Substitutions in a nanobody against a pyridoxamine 5'-phosphate oxidase family protein

The target is a pyridoxamine 5'-phosphate oxidase family protein from Eubacteriales Family XIII. Incertae Sedis.

Target sequence: MKEIINFLEQNKFGNLATSADGQPYVRPFEYGFKTDDGVFFYTSDDKAVYSQLQSNPKASFCATDENLTYVQLTGDVKFTDDKKYKDMMIQNSRNASKIYQSADNPQFKVFYMPHGHAMMHKHEGGYVCDENF

Starting nanobody, numbered sequentially rather than by an antibody scheme: QVQLQESGGGLVQAGGSLRLSCAASGSISSDKNDGWYRQAPGKQRELVAAILSKGDTYYANSVKGRFTISRDNAANTVYLQMNSLKPEDTAVYYCNVDEYLSGGRTGEYWGQGTQVTVSS

Co-folded model of the target and the binder:
């Protein structure tokens, strides 16, 4: 899990997949951080991804680097109102800080995968790492 | 009813150290996230450091390497060791606890704050 998290910390920008009523959706998305409680992300309550996660709380996130190495996270999603996680997100993400200004913005929503599956694939050499968390 | 009391603030020269304490009174779950926030005049309150229920720690970039958060569960006390203090660290420091039971947040507690002033 250390190698996967290190990759995500260095390659925070990827894509998040969701689904609603059997229809898949995907958009650019930013990895936040990991704690022992799970992997954390943010969104706004006025975005389609928020409504999709409310109706079907399942997601997959994929980030890729310049060498075509990628990490994929897949799992169930929970939202949290815990101010510390919201503050950590605002202080850890320049984009979140710019968009929402503070953790007190009512549109600012933090969600996380408390458990899931993590996979890493290195293009060169065909290495695959596959772990549960 | 949980009450939080900060102590250890005061006036200190730049480069000095202070240790803040936050003692909790009353019954509180061990499933809790503890944090130290600060607010300087004219600025938004910011998270300085946190220690999460499973022991993970977080530090704001401005204090990383200088401040250390720790917790003594037997004493119901959370500490912030502040070393190499700078005038920019001047603020009111607040402790905060988010309490959990059965995976849900059941309480949010704040202290009244302690002033830290770092002179140049």
């Amino acid at each position: 899990m250390k190698e996967i998290i290190n990759f995500l910390e260095q390659n925070k920008f990827g894509n998040l997949a969701t689904s609603a009523d059997g229809q898949p959706y995907v958009r650019p998305f930013e990895y936040g951080f990991k704690t022992d409680d799970g992997v954390f992300f943010y969104t706004s309550d006025d975005k389609a991804v928020y409504s999709q996660l409310q109706s079907n709380p399942k997601a997959s996130f994929c980030a890729t680097d310049e060498n075509l190495t990628y990490v994929q996270l897949t799992g169930d999603v929970k939202f949290t109102d815990d101010k510390k996680y919201k503050d950590m997100m605002i202080q850890n993400s320049r984009n979140a800080s710019k968009i929402y200004q503070s953790a007190d913005n009512p549109q600012f929503k933090v969600f996380y995968m408390p458990h899931g599956h993590a996979m890493m694939h290195k293009h060169e050499g065909g290495y695959v790492c596959d772990e549960n968390f | 009813q949980v009450q939080l009391q900060e102590s250890g603030g005061g006036l200190v020269q730049a480069g000095g150290s202070l240790r803040l304490s936050c003692a909790a009174s009353g019954s509180i779950s061990s499933d809790k996230n503890d944090g130290w926030y600060r607010q300087a005049p004219g600025k938004q309150r910011e998270l300085v450091a946190a220690i999460l229920s499973k022991g993970d720690t977080y530090y704001a970039n401005s204090v990383k390497g200088r401040f250390t958060i720790s917790r003594d569960n037997a004493a119901n006390t959370v500490y912030l060791q502040m070393n190499s203090l700078k005038p920019e660290d001047t603020a009111v420091y607040y402790c905060n606890v988010d309490e959990y039971l059965s995976g849900g947040r059941t309480g949010e507690y704040w202290g009244q704050g302690t002033q830290v002033t770092v002179s140049s």

All structures and binding effects here are computed, not measured.

The Leu52→Ile/Tyr100→Asp variant is predicted to bind far more weakly than its parent, the starting design. In the parent, Leu52 of CDR2 rests against the target's Thr35 and Tyr85, and Tyr100 of CDR3 hydrogen-bonds to the target's Asp82. The variant has no reliable pose. A carboxylate facing Asp82 could be repulsive, but either substitution may be responsible.

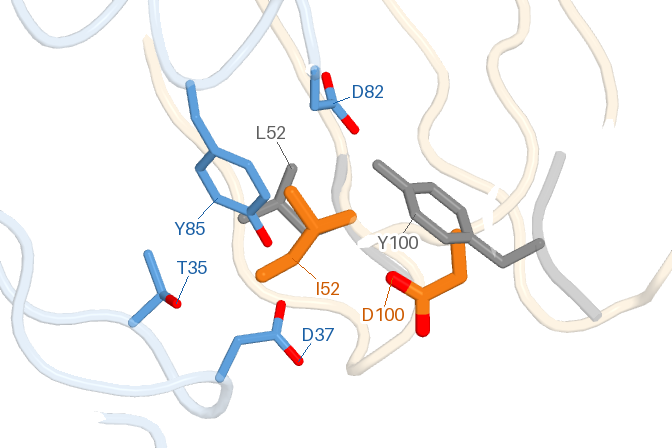
Leu52→Ile/Tyr100→Asp overlaid on the parent's pose near Thr35, Asp82 and Tyr85, with old side chains gray, new ones orange and target residues blue. Each close-up shows one of several predicted models, with close polar atoms joined by dashes; only those that persist from model to model count as bonds in the text.

With Tyr58→Phe in CDR2, the nanobody is expected to grip about as tightly as the parent, which stays. Removing the hydroxyl costs a hydrogen bond to the target's Gln91, but the ring now lies against both Gln91 and Met88. That suggests the ring matters more than the hydroxyl.

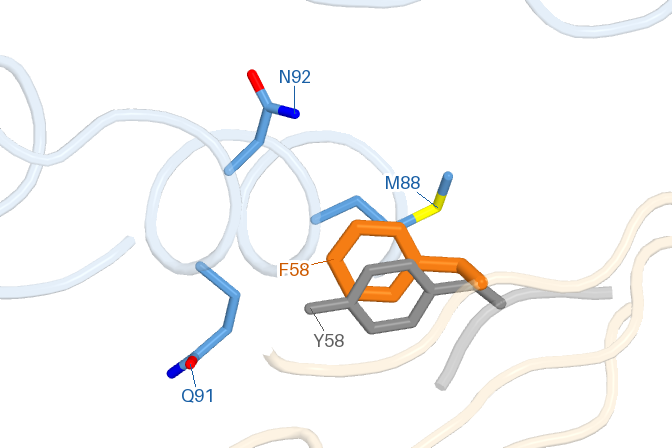
Tyr58→Phe with target Met88, Gln91 and Asn92.

Gly35→Glu in CDR1 sharply lowers the predicted affinity. The glycine only grazes the target's Lys84, and although glutamate might seem a natural partner for lysine, no convincing complex emerges. There may simply be no room for a side chain.

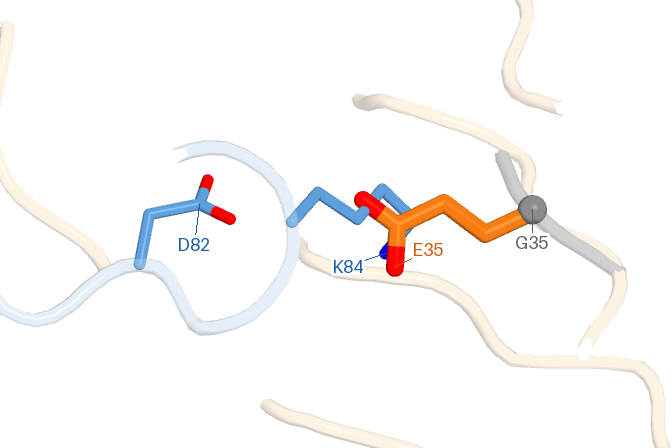
Gly35→Glu overlaid on the parent's pose near target Asp82 and Lys84.

Predicted binding improves with Leu52→Phe, and this variant becomes the parent. The larger side chain gives up the target's Thr35, keeps Tyr85 and reaches Lys84 and Met88. An aromatic ring plausibly suits this helical surface, where tyrosine, methionine and the lysine's aliphatic stem all offer nonpolar contact.

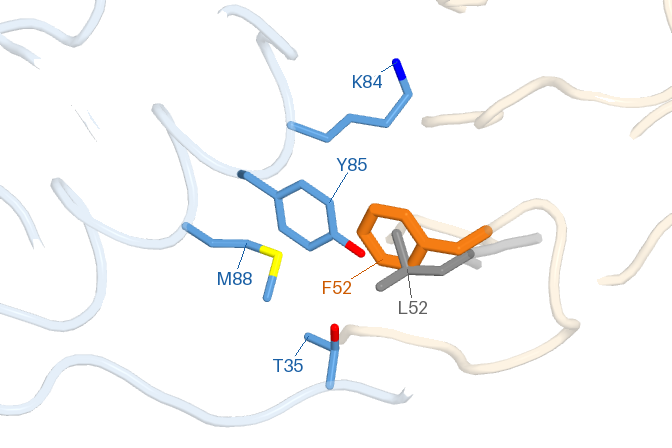
Leu52→Phe with target Thr35, Lys84, Tyr85 and Met88.

The Tyr58→Gln variant binds much more weakly in the model. The parent's tyrosine hydrogen-bonds to the target's Gln91 and Asn92. Glutamine keeps Met88 but turns toward Phe33, Thr35 and the Lys34 backbone, while the nanobody's Phe52 loses Met88. The new polar contacts apparently cannot replace the ring.

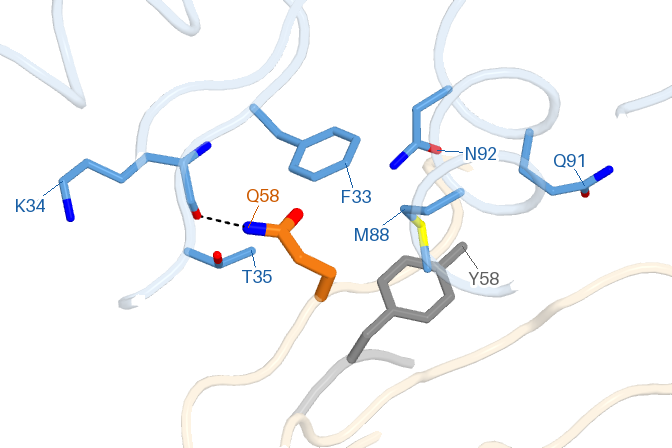
Tyr58→Gln with target Phe33, Lys34, Thr35, Met88, Gln91 and Asn92.

Once Asn96→Trp/Tyr100→Arg is made in CDR3, the predicted grip is far looser. The original residues hydrogen-bond to the target's Lys84 and Asp82, respectively, and the variant cannot be placed reliably. Tryptophan may crowd Lys84, but its effect cannot be separated from the arginine's.

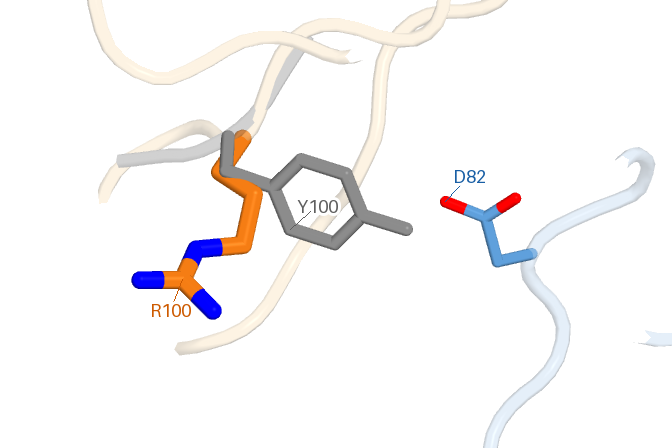
Tyr100→Arg overlaid on the parent's pose beside target Asp82.

Asp34→Asn in CDR1 is computed to cut affinity severely, leaving no dependable pose. The aspartate makes only glancing contact with the target's Lys84, so contacts explain little. Its charge may complement the lysine or help organize the loop.

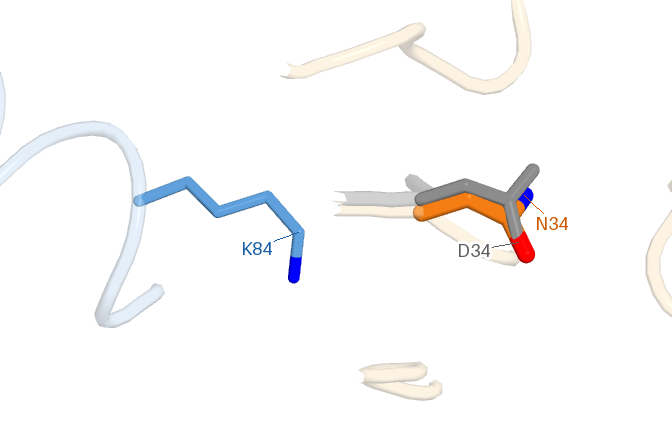
Asp34→Asn beside target Lys84.

Computed binding improves greatly with Asp98→Tyr in CDR3, which is carried forward. The aspartate forms a salt bridge with the target's Lys84 but also sits close to the like-charged Asp82. Tyrosine lies against Asp81 and Asp82, and the nanobody's framework Tyr37 gains a hydrogen bond to the Lys84 backbone. Relieving repulsion and covering more surface seem to outweigh losing that salt bridge and another between nanobody Lys54 and target Asp37.

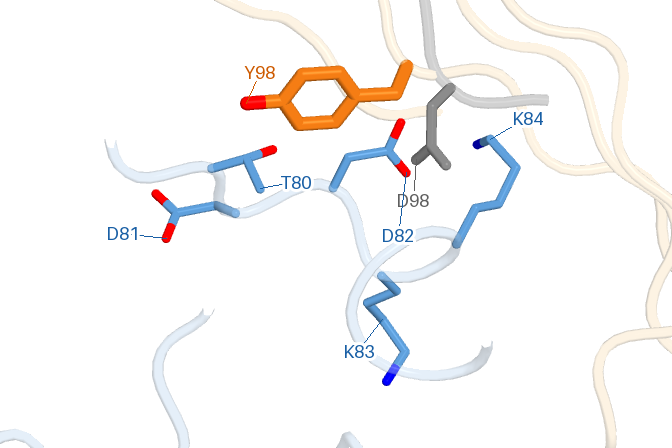
Asp98→Tyr with target Thr80, Asp81, Asp82, Lys83 and Lys84.

The Tyr58→Leu variant is predicted to be a far weaker binder than this new parent. Like glutamine, leucine keeps the target's Met88 but trades Gln91 for Phe33 and Thr35, and again the nanobody's Phe52 loses Met88. Hydrophobicity alone seems insufficient, and spanning Met88 and Gln91 may take a flat ring.

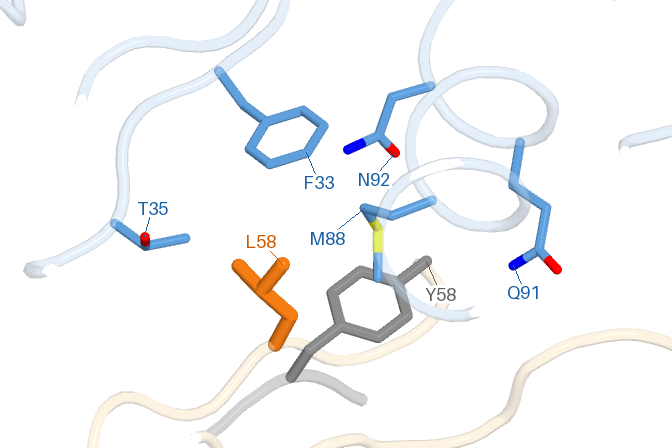
Tyr58→Leu with target Phe33, Thr35, Met88, Gln91 and Asn92.

With Lys54→Ser/Tyr58→Ser in CDR2, the nanobody is expected to hold on much more loosely. Ser54 keeps contact with the target's Asp36 and adds a hydrogen bond to Asp37, while Ser58 retains Met88 but loses Gln91. Losing the ring fits the earlier pattern, though removing a positive charge beside two aspartates could also contribute.

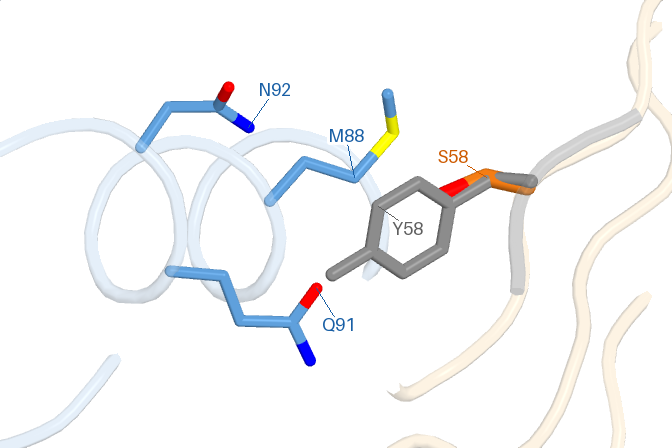
Tyr58→Ser with target Met88, Gln91 and Asn92.

Asp34→Asn, now in the parent carrying Tyr98, again lowers the modelled affinity, though less drastically. This time there is a pose, with asparagine brushing the target's Lys84 as aspartate does. The nanobody's Tyr58 loses some contact with Gln91 and gains a hydrogen bond to Asn92, which hardly explains the decline.

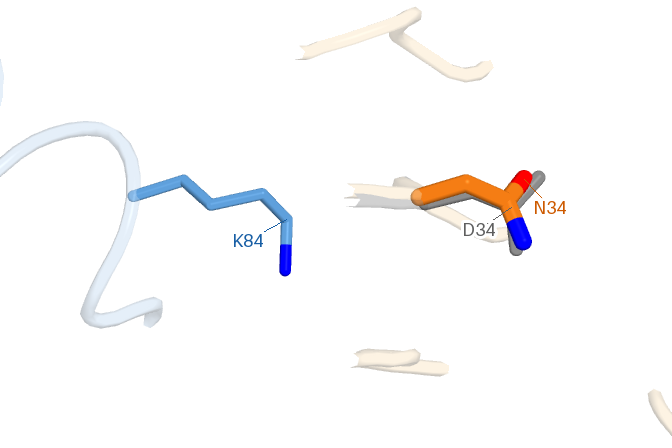
Asp34→Asn in the Tyr98 background, beside target Lys84.

Modelled binding worsens steeply with Asp34→Pro, and no credible pose remains. Proline removes the charge near the target's Lys84 and constrains the CDR1 backbone, and either could matter for a residue that makes so little direct contact.

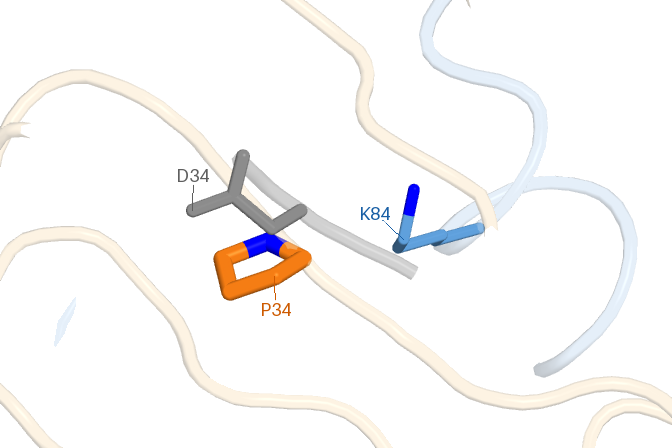
Asp34→Pro beside target Lys84.

The Phe52→Asn/Tyr98→Lys variant is computed to bind far more weakly. It removes one ring from the target's Lys84, Tyr85 and Met88 and another from Asp81 and Asp82, leaving no trustworthy pose. Any attraction between the new lysine and those aspartates fails to rescue the pair.

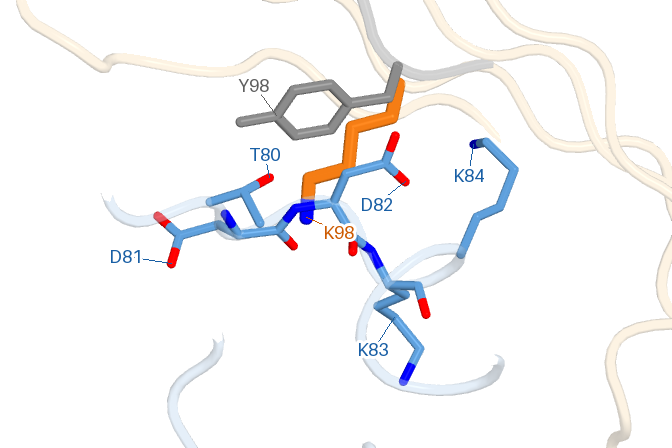
Tyr98→Lys overlaid on the parent's pose near target Asp81, Asp82 and Lys84.

Once Asn33→Tyr/Tyr98→Gln is made, the predicted grip slackens greatly and the pose is uncertain. In the parent, Asn33 of CDR1 hydrogen-bonds to the target's Asp82 and, through a backbone interaction, to Lys84, while Tyr98 covers Asp81 and Asp82. Added bulk at 33, the missing ring at 98, or both could be to blame.

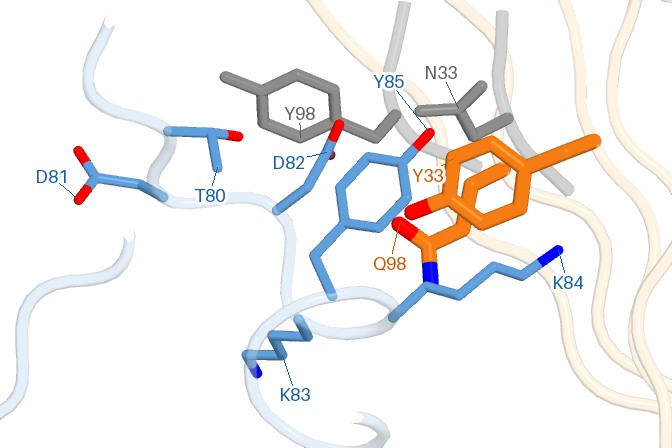
Asn33→Tyr/Tyr98→Gln with target Asp81, Asp82, Lys84 and Tyr85.

Glu108→Tyr in CDR3 is predicted to reduce affinity a great deal, with no reliable complex found. The glutamate merely skirts the target's Lys83. Longer-range attraction or a role in shaping the loop is possible, but the contacts do not settle it.

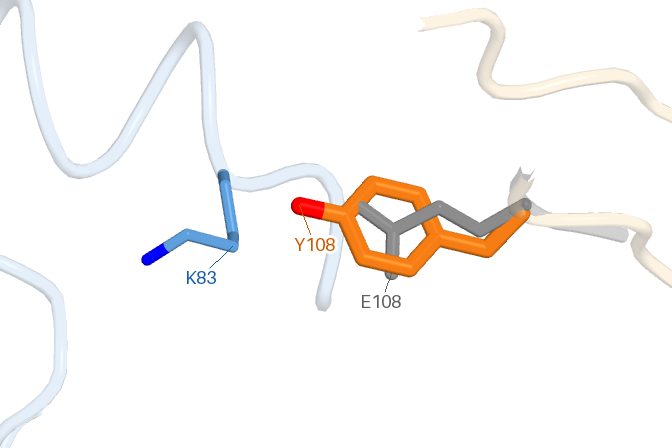
Glu108→Tyr overlaid on the parent's pose beside target Lys83.

Predicted binding improves with Phe52→Leu/Tyr58→Phe, making this the parent. Leu52 returns to the target's Thr35 and Tyr85, and Phe58 covers Met88 and Gln91 without the hydroxyl's hydrogen bond. New hydrogen bonds join nanobody Asn33 to target Tyr85 and the nanobody's Tyr59 backbone to Gln91, although framework Tyr37 and Trp110 lose contacts. Earlier, leucine trailed phenylalanine at 52 and Phe58 was neutral, so the gain may depend on their pairing or on Tyr98. Neither can be credited alone.

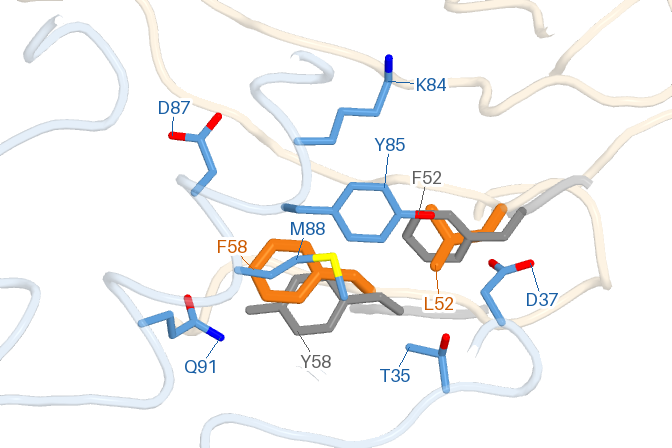
Phe52→Leu/Tyr58→Phe with target Thr35, Lys84, Tyr85, Met88 and Gln91.

The Asn33→Arg variant binds far more weakly in the model and has no well-defined pose. The parent's asparagine hydrogen-bonds to the target's Asp82 and Tyr85 while resting against Lys84. Arginine could in principle pair with Asp82, but it is probably too long for this niche and brings positive charge near Lys84.

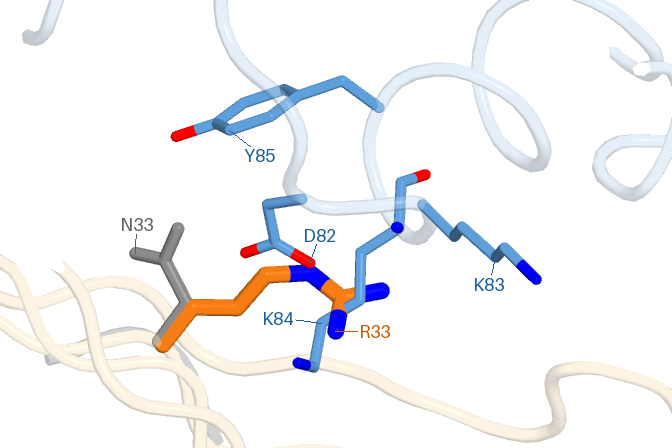
Asn33→Arg overlaid on the parent's pose near target Asp82, Lys84 and Tyr85.

The best design overall is therefore the Phe52→Leu/Tyr58→Phe variant, which differs from the start only by Tyr58→Phe/Asp98→Tyr. It has a confidently modelled interface and is predicted to bind far better than the starting nanobody.

Final sequence: QVQLQESGGGLVQAGGSLRLSCAASGSISSDKNDGWYRQAPGKQRELVAAILSKGDTFYANSVKGRFTISRDNAANTVYLQMNSLKPEDTAVYYCNVYEYLSGGRTGEYWGQGTQVTVSS

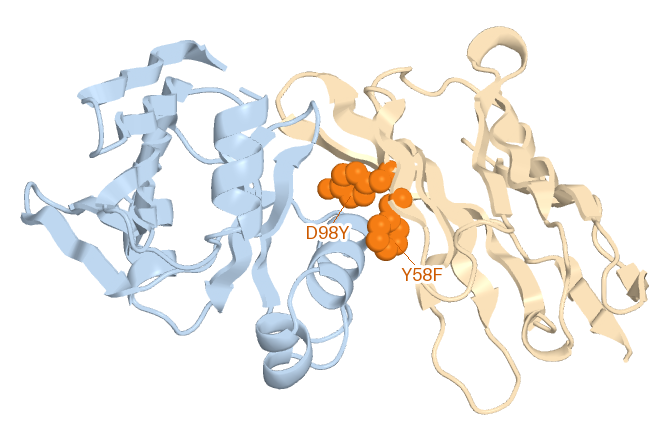
The final complex, with the target pale blue, the nanobody pale orange and side chains that differ from the start as orange spheres.

Against this target, the predictions favor two aromatic residues on the nanobody: tyrosine at 98, covering the target's Asp81 and Asp82, and phenylalanine or tyrosine at 58, spanning Met88 and Gln91. Position 52 suits leucine or phenylalanine against the target's Tyr85, with the choice apparently depending on the rest of the design.

Around these, the favored design keeps small polar side chains, with Asn33 hydrogen-bonding to the target's Asp82 and Tyr85, and Asn96 to Lys84. Framework Tyr37 and Leu47 meet the target's Lys84 and Asp87, Lys54 and Asp56 meet the loop at Asp36, and the Tyr59 backbone and Asn61 engage Gln91. Most of these were never changed alone, so their requirements are less certain.

The predictions argue against nonaromatic residues at 58, bulk at 33, an acid at 98, and replacing Asp34, Gly35 or Glu108, however slight their contacts look. They also give little support to adding a charge merely because the target has an opposite one nearby.